# Substitutions in a nanobody against a bacterial adenylyltransferase

A tyrosine just after the N-terminus marks the binding site on the target, a probable bacterial nicotinate-nucleotide adenylyltransferase. The binder is a nanobody (VHH) of 119 residues. All structures and binding outcomes described here are computed predictions, and none comes from an experiment.

Target sequence: MYQLQQAIGLLGGTFDPIHFGHLRTALELYQALELAEVRLIPCFQPVHRKLPVASPKHRLAMVQAAIIDEPALKVDDCEIQRKGPSYTIDTLEALHKKLPDTPLCLIMGIDALLGFPSWHRWEDILTLAHLVVAHRPHYQLPQTGIVAQLLKQRLKHNFSAIHECMAGNIILHPVTALDISATDIRKQIAMGRNPRYLLPSAVYQYIEKHGVYSISRI

Starting nanobody: QVQLQESGGGLVQAGGSLRLSCAASGFPISHYRMGWYRQAPGKEREFVAWILGRRVTKYADSVKGRFTISRDNAKNTVYLQMNSLKPEDTAVYYCARPGGGRQGGKAYWGQGTQVTVSS

Predicted starting complex, target first:
Amino acid sequence: MYQLQQAIGLLGGTFDPIHFGHLRTALELYQALELAEVRLIPCFQPVHRKLPVASPKHRLAMVQAAIIDEPALKVDDCEIQRKGPSYTIDTLEALHKKLPDTPLCLIMGIDALLGFPSWHRWEDILTLAHLVVAHRPHYQLPQTGIVAQLLKQRLKHNFSAIHECMAGNIILHPVTALDISATDIRKQIAMGRNPRYLLPSAVYQYIEKHGVYSISRI
Amino acid sequence: QVQLQESGGGLVQAGGSLRLSCAASGFPISHYRMGWYRQAPGKEREFVAWILGRRVTKYADSVKGRFTISRDNAKNTVYLQMNSLKPEDTAVYYCARPGGGRQGGKAYWGQGTQVTVSS
């Protein structure tokens, strides 16, 4: 019988470094939407002009260290191996060739959704993936414009849709919105402060062992 | 109600061309991987091609370079352009939409359109 597989989540990011904000979002959506897994996809080169502080090799290793004990989360190095600018549409096309029966859910925060119409080939992305938007309960959704139209047309309250078709739906789901930023973590480390409890201890041990954000790099 | 209606089949000489159409109703094809399958007399139904989005396609080895799958989301229609047809391409051709994920939606099939390639 010709049948789709259980949907998977895709959480792209720089992960410079990965922290509990990323991990809680990924795990909570995995559970709530009954995803088969969530893949963390570190970029090689973000489309934004600012380069990451840590190398792609270090960022990949930190993601692996963060998830080693959590089977719901995987790392996928496809953007790092492809090199060049990390456009989401290219990642989706490549994954569908490898996973032709699996619906893909592109996980993003509400701020990313507001900017989604500026993404490279954003309309094509909607033919290749569902959008799963990590929502903050007090955040006001737009009432006019392209994003408001997308929500009016594509928002589903029942997540079963992400498993029943390949693309085109939007799910909003509240997550524990931890106020943790990679920029603040890097600043704390540069100032000699301890970032404990903002990220997994294995990630901080990796950072110290390899001097990733050390004072010598200021 | 989900429906798939194929058209464009017929009798054609070897080396000729046909274009099959699959008009879909009851769902937007833009949300699904759409496919073509065929069944020759006395044989099992076999995969021909599928399309997802604008550019992600797959073809059976026996039809690569001769057949092209495409879609028009505005008309909610999938096409199969068949060139350099051979007698072994003779079959009933079916349009298909996959069933749902692990929670058990069933696949949907059209009624089929006959393609006959004579020598």

Numbering runs sequentially along each chain and follows no antibody scheme. In the starting complex, that tyrosine, target Y2, meets binder R33 from CDR1 and P98, G99 and A107 from CDR3. Binder H31 and Y32 lie along the target loop from C165 to G168, while CDR2 covers a largely helical surface that includes target E93, H96 and L128. Each mutant is made from, and compared with, the best design so far, called the working design.

Mutant 1. Summary for R55→Y: a predicted improvement. In CDR2, binder R55 holds its positive charge close to that of target R121. The tyrosine instead rests against R121, so the substitution probably trades repulsion for a favorable contact between an aromatic ring and an arginine. This mutant becomes the working design.

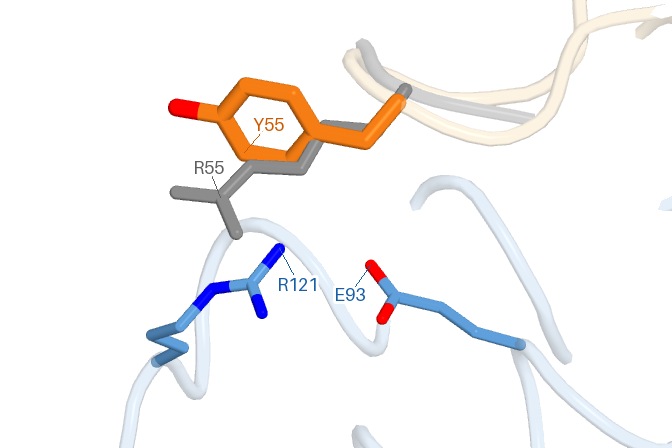
The R55→Y substitution near target E93 and R121, with the old side chain in gray, the new one in orange and target residues in blue. Throughout, dashed lines are the polar contacts of just the one model drawn; a bond that most other predictions lack is treated as absent in the text.

Mutant 2. By the model's reckoning, the R54→S variant is a far weaker binder than the working design. Binder R54, also in CDR2, likewise sits near target R121, but it forms a salt bridge with target D124. With serine, the nanobody cannot be placed reliably on the target. The salt bridge seems to be worth more than any relief from repulsion, and R54 stays.

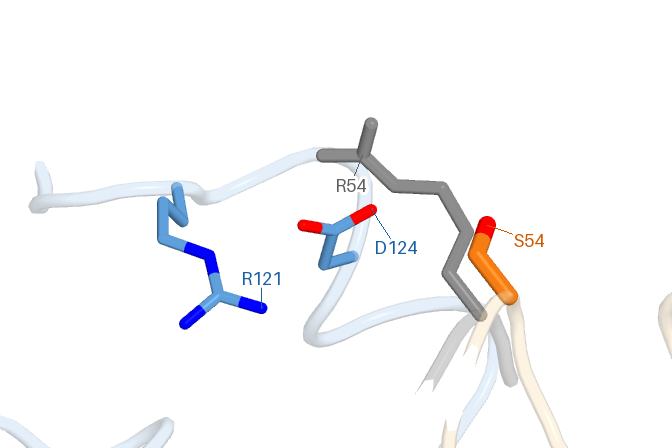
The R54→S substitution beside target R121 and D124.

Mutant 3. The complex between the target and the H31→Y variant is predicted to be less tight than that of the working design. Binder H31 nestles against target C165, A167 and G168, pairs its backbone with those of M166 and A167, and hydrogen-bonds through its side chain to the A167 backbone. Tyrosine keeps the contact with G168 and reaches target L126, T127 and R154, but the hydrogen bonds disappear, as does the contact of binder A107 with target Y2. The larger ring may push CDR1 out of register with the loop. H31 is retained.

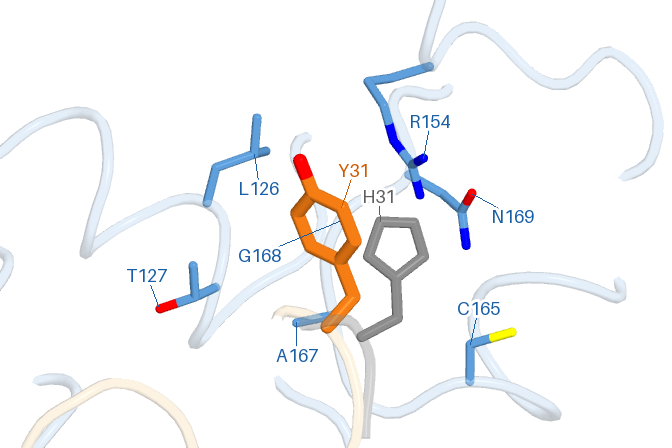
The H31→Y substitution among target L126, T127, R154, C165, A167 and G168.

Mutant 4. Summary for R33→S/G99→K: a large predicted setback. Binder R33 forms a salt bridge with target D101 and hydrogen bonds with Y2 and the backbone of P100. Binder G99 pairs its backbone with those of target Y2 and L4. The double mutant yields no dependable binding geometry and is dropped. Serine cannot supply the charge, and lysine may crowd the backbone pairing, but this mutant does not separate the two effects.

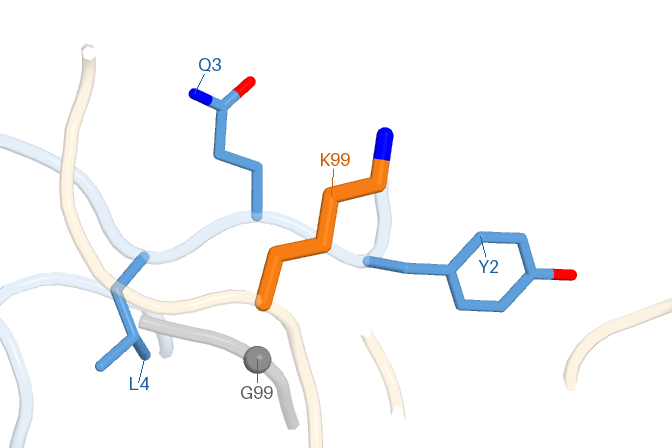
The G99→K substitution beside target Y2, Q3 and L4.

Mutant 5. The model rates the H31→V variant a much weaker binder than the working design. No trustworthy arrangement of the complex emerges, so the histidine's contacts with target C165 through G168 have no identifiable replacement. Since a larger aromatic residue and a smaller branched one both fare worse, the loop probably favors the particular shape and hydrogen bonding of histidine. The working design is unchanged.

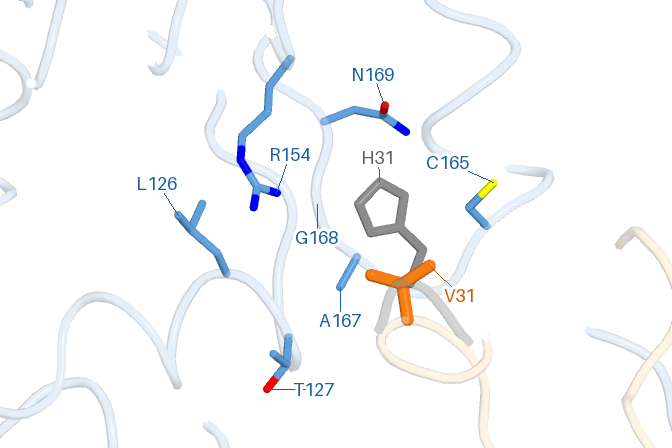
The H31→V substitution among target L126, T127, R154, C165, A167 and G168.

Mutant 6. The R33→K variant is expected to bind the target less tightly than the working design does. Lysine preserves the salt bridge with target D101 and the hydrogen bond to the P100 backbone. However, the backbone at this position no longer bonds to target Y2, and binder G99 loses its backbone pairing with target L4. Positive charge alone therefore appears insufficient. Arginine, which is kept, may also help to seat the target's N-terminal segment.

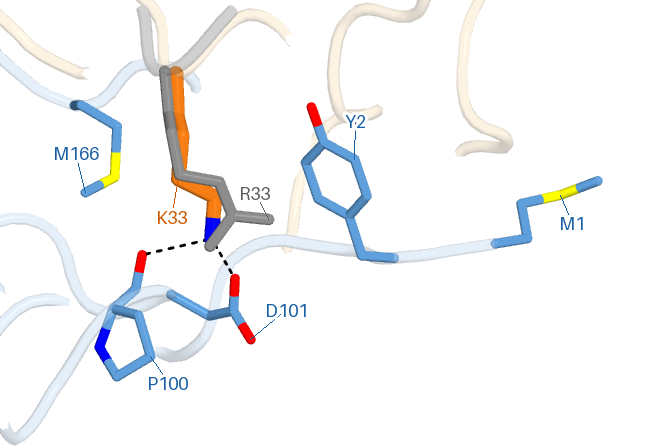
The R33→K substitution with target Y2, P100 and D101.

Mutant 7. Summary for A107→E: a neutral change in predicted binding. Binder A107, in CDR3, lies against target Y2, whereas glutamate only grazes target M1 and Y2. The alanine contact thus seems to contribute little, and the added charge finds no steady partner. The substitution is not carried forward.

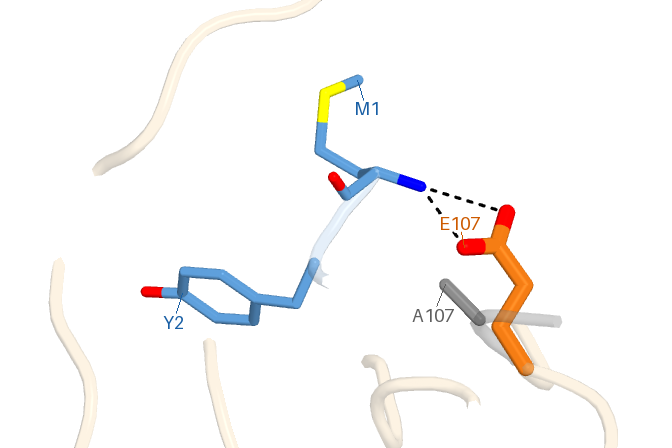
The A107→E substitution near target M1 and Y2.

Mutant 8. By the model's reckoning, the R54→F variant is a weaker binder than the working design. Phenylalanine makes only glancing contact with target D124, where arginine forms a salt bridge. Both uncharged replacements at this position lose ground, which supports a role for the charge pair. The bulk of phenylalanine may explain why it costs less than serine. R54 remains.

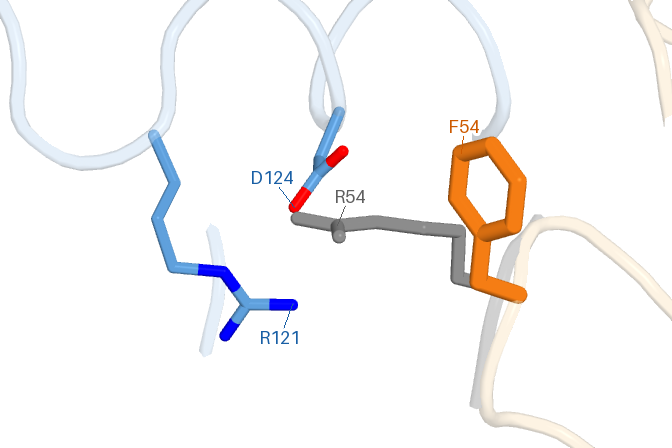
The R54→F substitution beside target R121 and D124.

Mutant 9. The modelled complex between the target and the Y32→L variant is far less tight than that of the working design. Binder Y32 leans on target C165, and with leucine the model settles on no reliable placement. That modest contact does not account for so large a loss. The aromatic ring might also support the shape of CDR1 between H31 and R33. Y32 is kept.

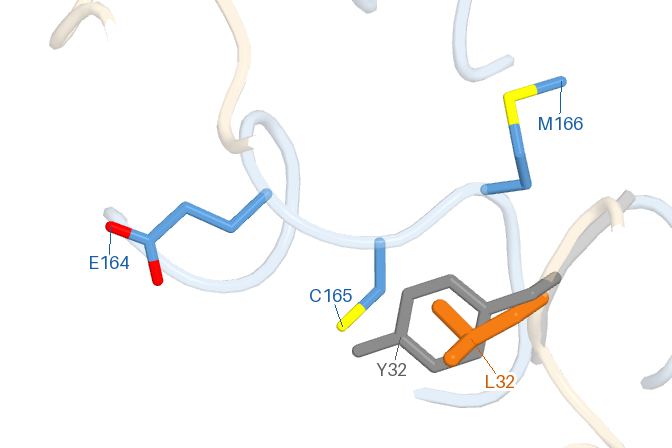
The Y32→L substitution next to target E164, C165 and M166.

Mutant 10. Summary for A96→K: essentially no predicted change. Binder A96, at the base of CDR3, contacts target Y2 in the working design. Lysine only brushes that residue, and binder A107 loses its own contact with it. As in mutant 7, the alanine contacts around Y2 appear dispensable. With nothing gained, A96 stays.

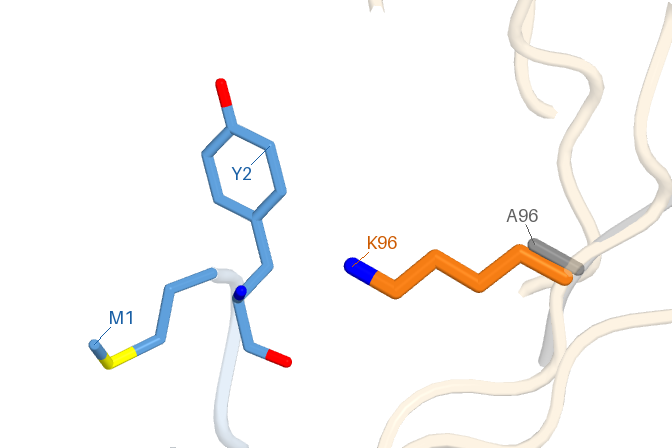
The A96→K substitution near target M1 and Y2.

Mutant 11. The model rates the K58→D/R102→S variant a stronger binder than the working design. Binder position 58, in CDR2, has no lasting contact with the target as either lysine or aspartate. In CDR3, R102 forms a salt bridge with target E34 and lies against H163, and serine gives up both. Elsewhere, binder R33 gains contact with target P100, while binder V56 meets target K97 and the backbone of binder T57 hydrogen-bonds to it. The benefit looks indirect, and this mutant alone cannot assign it to either substitution. Both enter the working design.

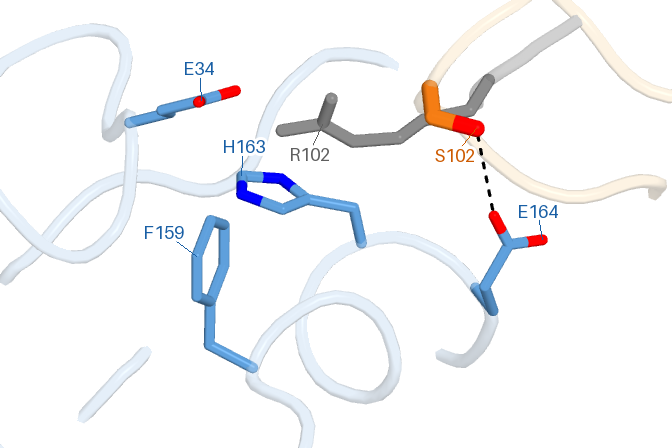
The R102→S substitution with target E34, F159, H163 and E164.

Mutant 12. The Y55→R variant is computed to bind less tightly than the working design. This reversal removes the ring that rests on target R121 and again brings like charges together. It agrees with mutant 1, now in the presence of binder D58 and S102, and Y55 is retained.

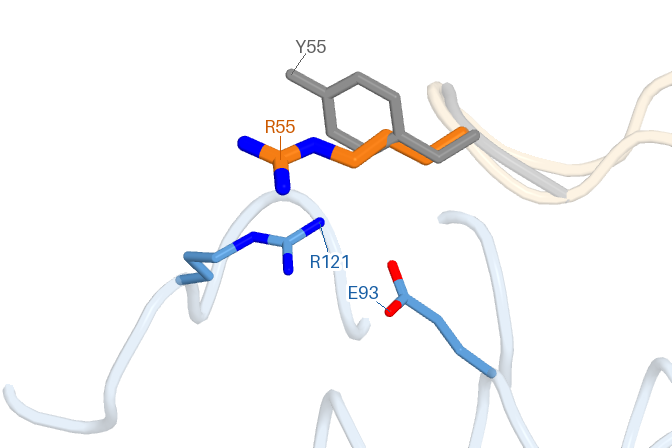
The Y55→R substitution near target E93 and R121.

Mutant 13. Summary for G53→L/G104→N: a large setback in predicted binding. Binder G53, in CDR2, is in faint contact with target T127 and L128, while binder G104, in CDR3, has no consistent partner. The mutant cannot be positioned with any certainty. Leucine may find no room against the target helix, or either loop may need the backbone freedom of glycine. The cause is unresolved, and both glycines stay.

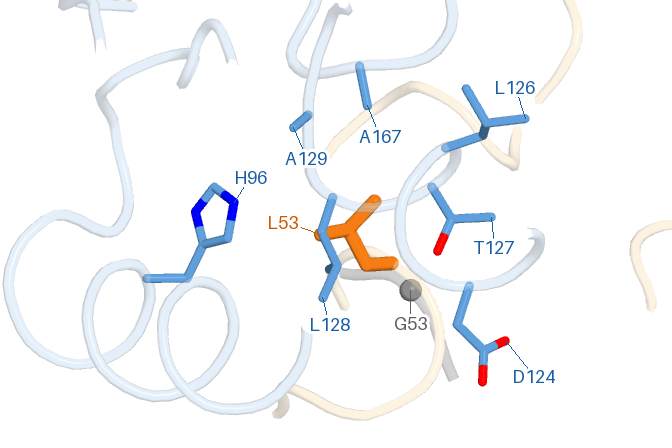
The G53→L substitution, laid onto the earlier design's pose, with target H96, D124, T127, L128 and A167.

Mutant 14. By the model's reckoning, the S102→R variant is about as good a binder as the working design. Arginine recovers its salt bridge with target E34 and its contact with H163, while binder R33 no longer rests against target P100. Because this reversal leaves binder D58 in place and costs little, K58→D is the likelier source of the gain in mutant 11. A negative charge may suit the approach of CDR2 to target K97, although no direct contact shows this. S102 remains.

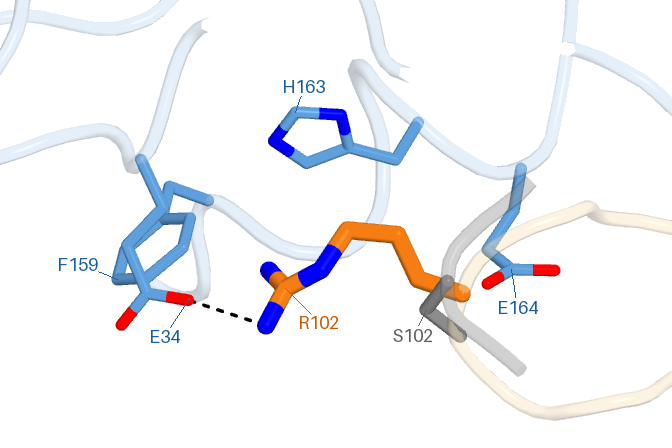
The S102→R substitution with target E34, F159, H163 and E164.

Mutant 15. The complex between the target and the G101→A variant is predicted to be far tighter than that of the working design. Binder G101, in CDR3, pairs its backbone with that of target H163. Alanine keeps this bond and adds contact with target Q5 and H163. Nearby, the backbone of binder G100 gains a hydrogen bond to target Q3, and that of binder S102 bonds to target Q3 and E164. The methyl group probably fills a small gap and steadies a glycine-rich loop. The substitution is adopted.

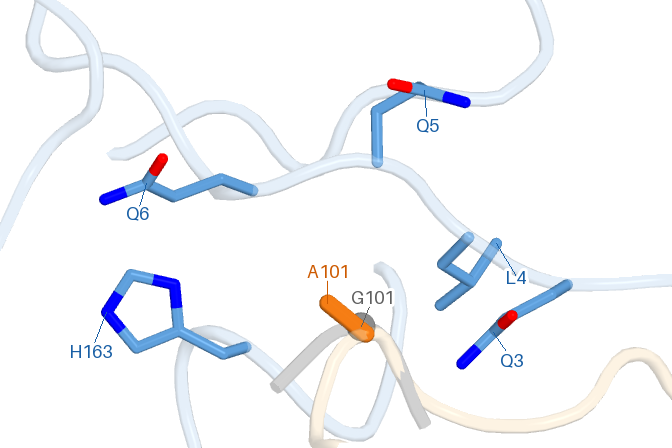
The G101→A substitution among target Q3, L4, Q5, Q6 and H163.

The best design overall is mutant 15, which carries R55→Y/K58→D/G101→A/R102→S relative to the start. Its interface is modelled with confidence, and its predicted binding is far better than that of the starting nanobody.

Final nanobody: QVQLQESGGGLVQAGGSLRLSCAASGFPISHYRMGWYRQAPGKEREFVAWILGRYVTDYADSVKGRFTISRDNAKNTVYLQMNSLKPEDTAVYYCARPGGASQGGKAYWGQGTQVTVSS

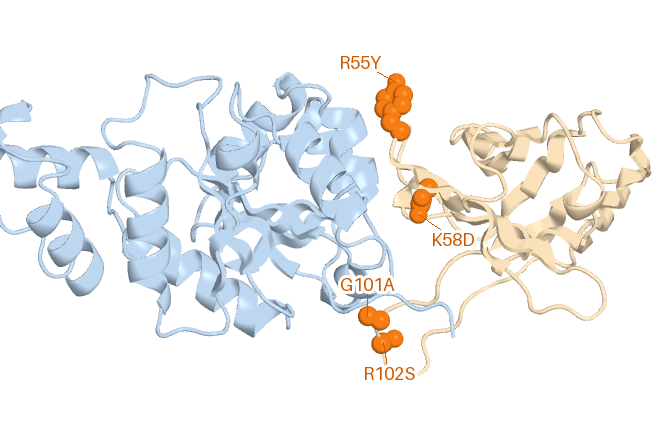
The whole final complex, with the target in pale blue, the binder in pale orange and side chains that differ from the start as orange spheres.

For this target, the predictions favor a binder that holds the N-terminal segment and the stretch from H163 to G168 through close backbone hydrogen bonding. In CDR1, they favor histidine at 31 against the target loop, tyrosine at 32 on target C165, and arginine at 33 linking target Y2, P100 and D101. In CDR3, the preferred arrangement has P98 and G99 along target Y2 and L4, with a small methyl side chain at 101 between target Q5 and H163.

In CDR2, the favored charge depends on the position: arginine at 54 for target D124, a neutral aromatic ring at 55 for target R121 and, less certainly, aspartate at 58. Binder W50, L52 and V56 supply nonpolar contacts, though no mutant tests them. Binder positions 96, 102 and 107 tolerate the alternatives tried. The predictions argue against removing the charge at 54, placing a positive one at 55, replacing H31 or Y32, or exchanging R33 even for lysine. Larger side chains at binder G53, G99 and G104 also look risky, although that evidence comes only from double mutants.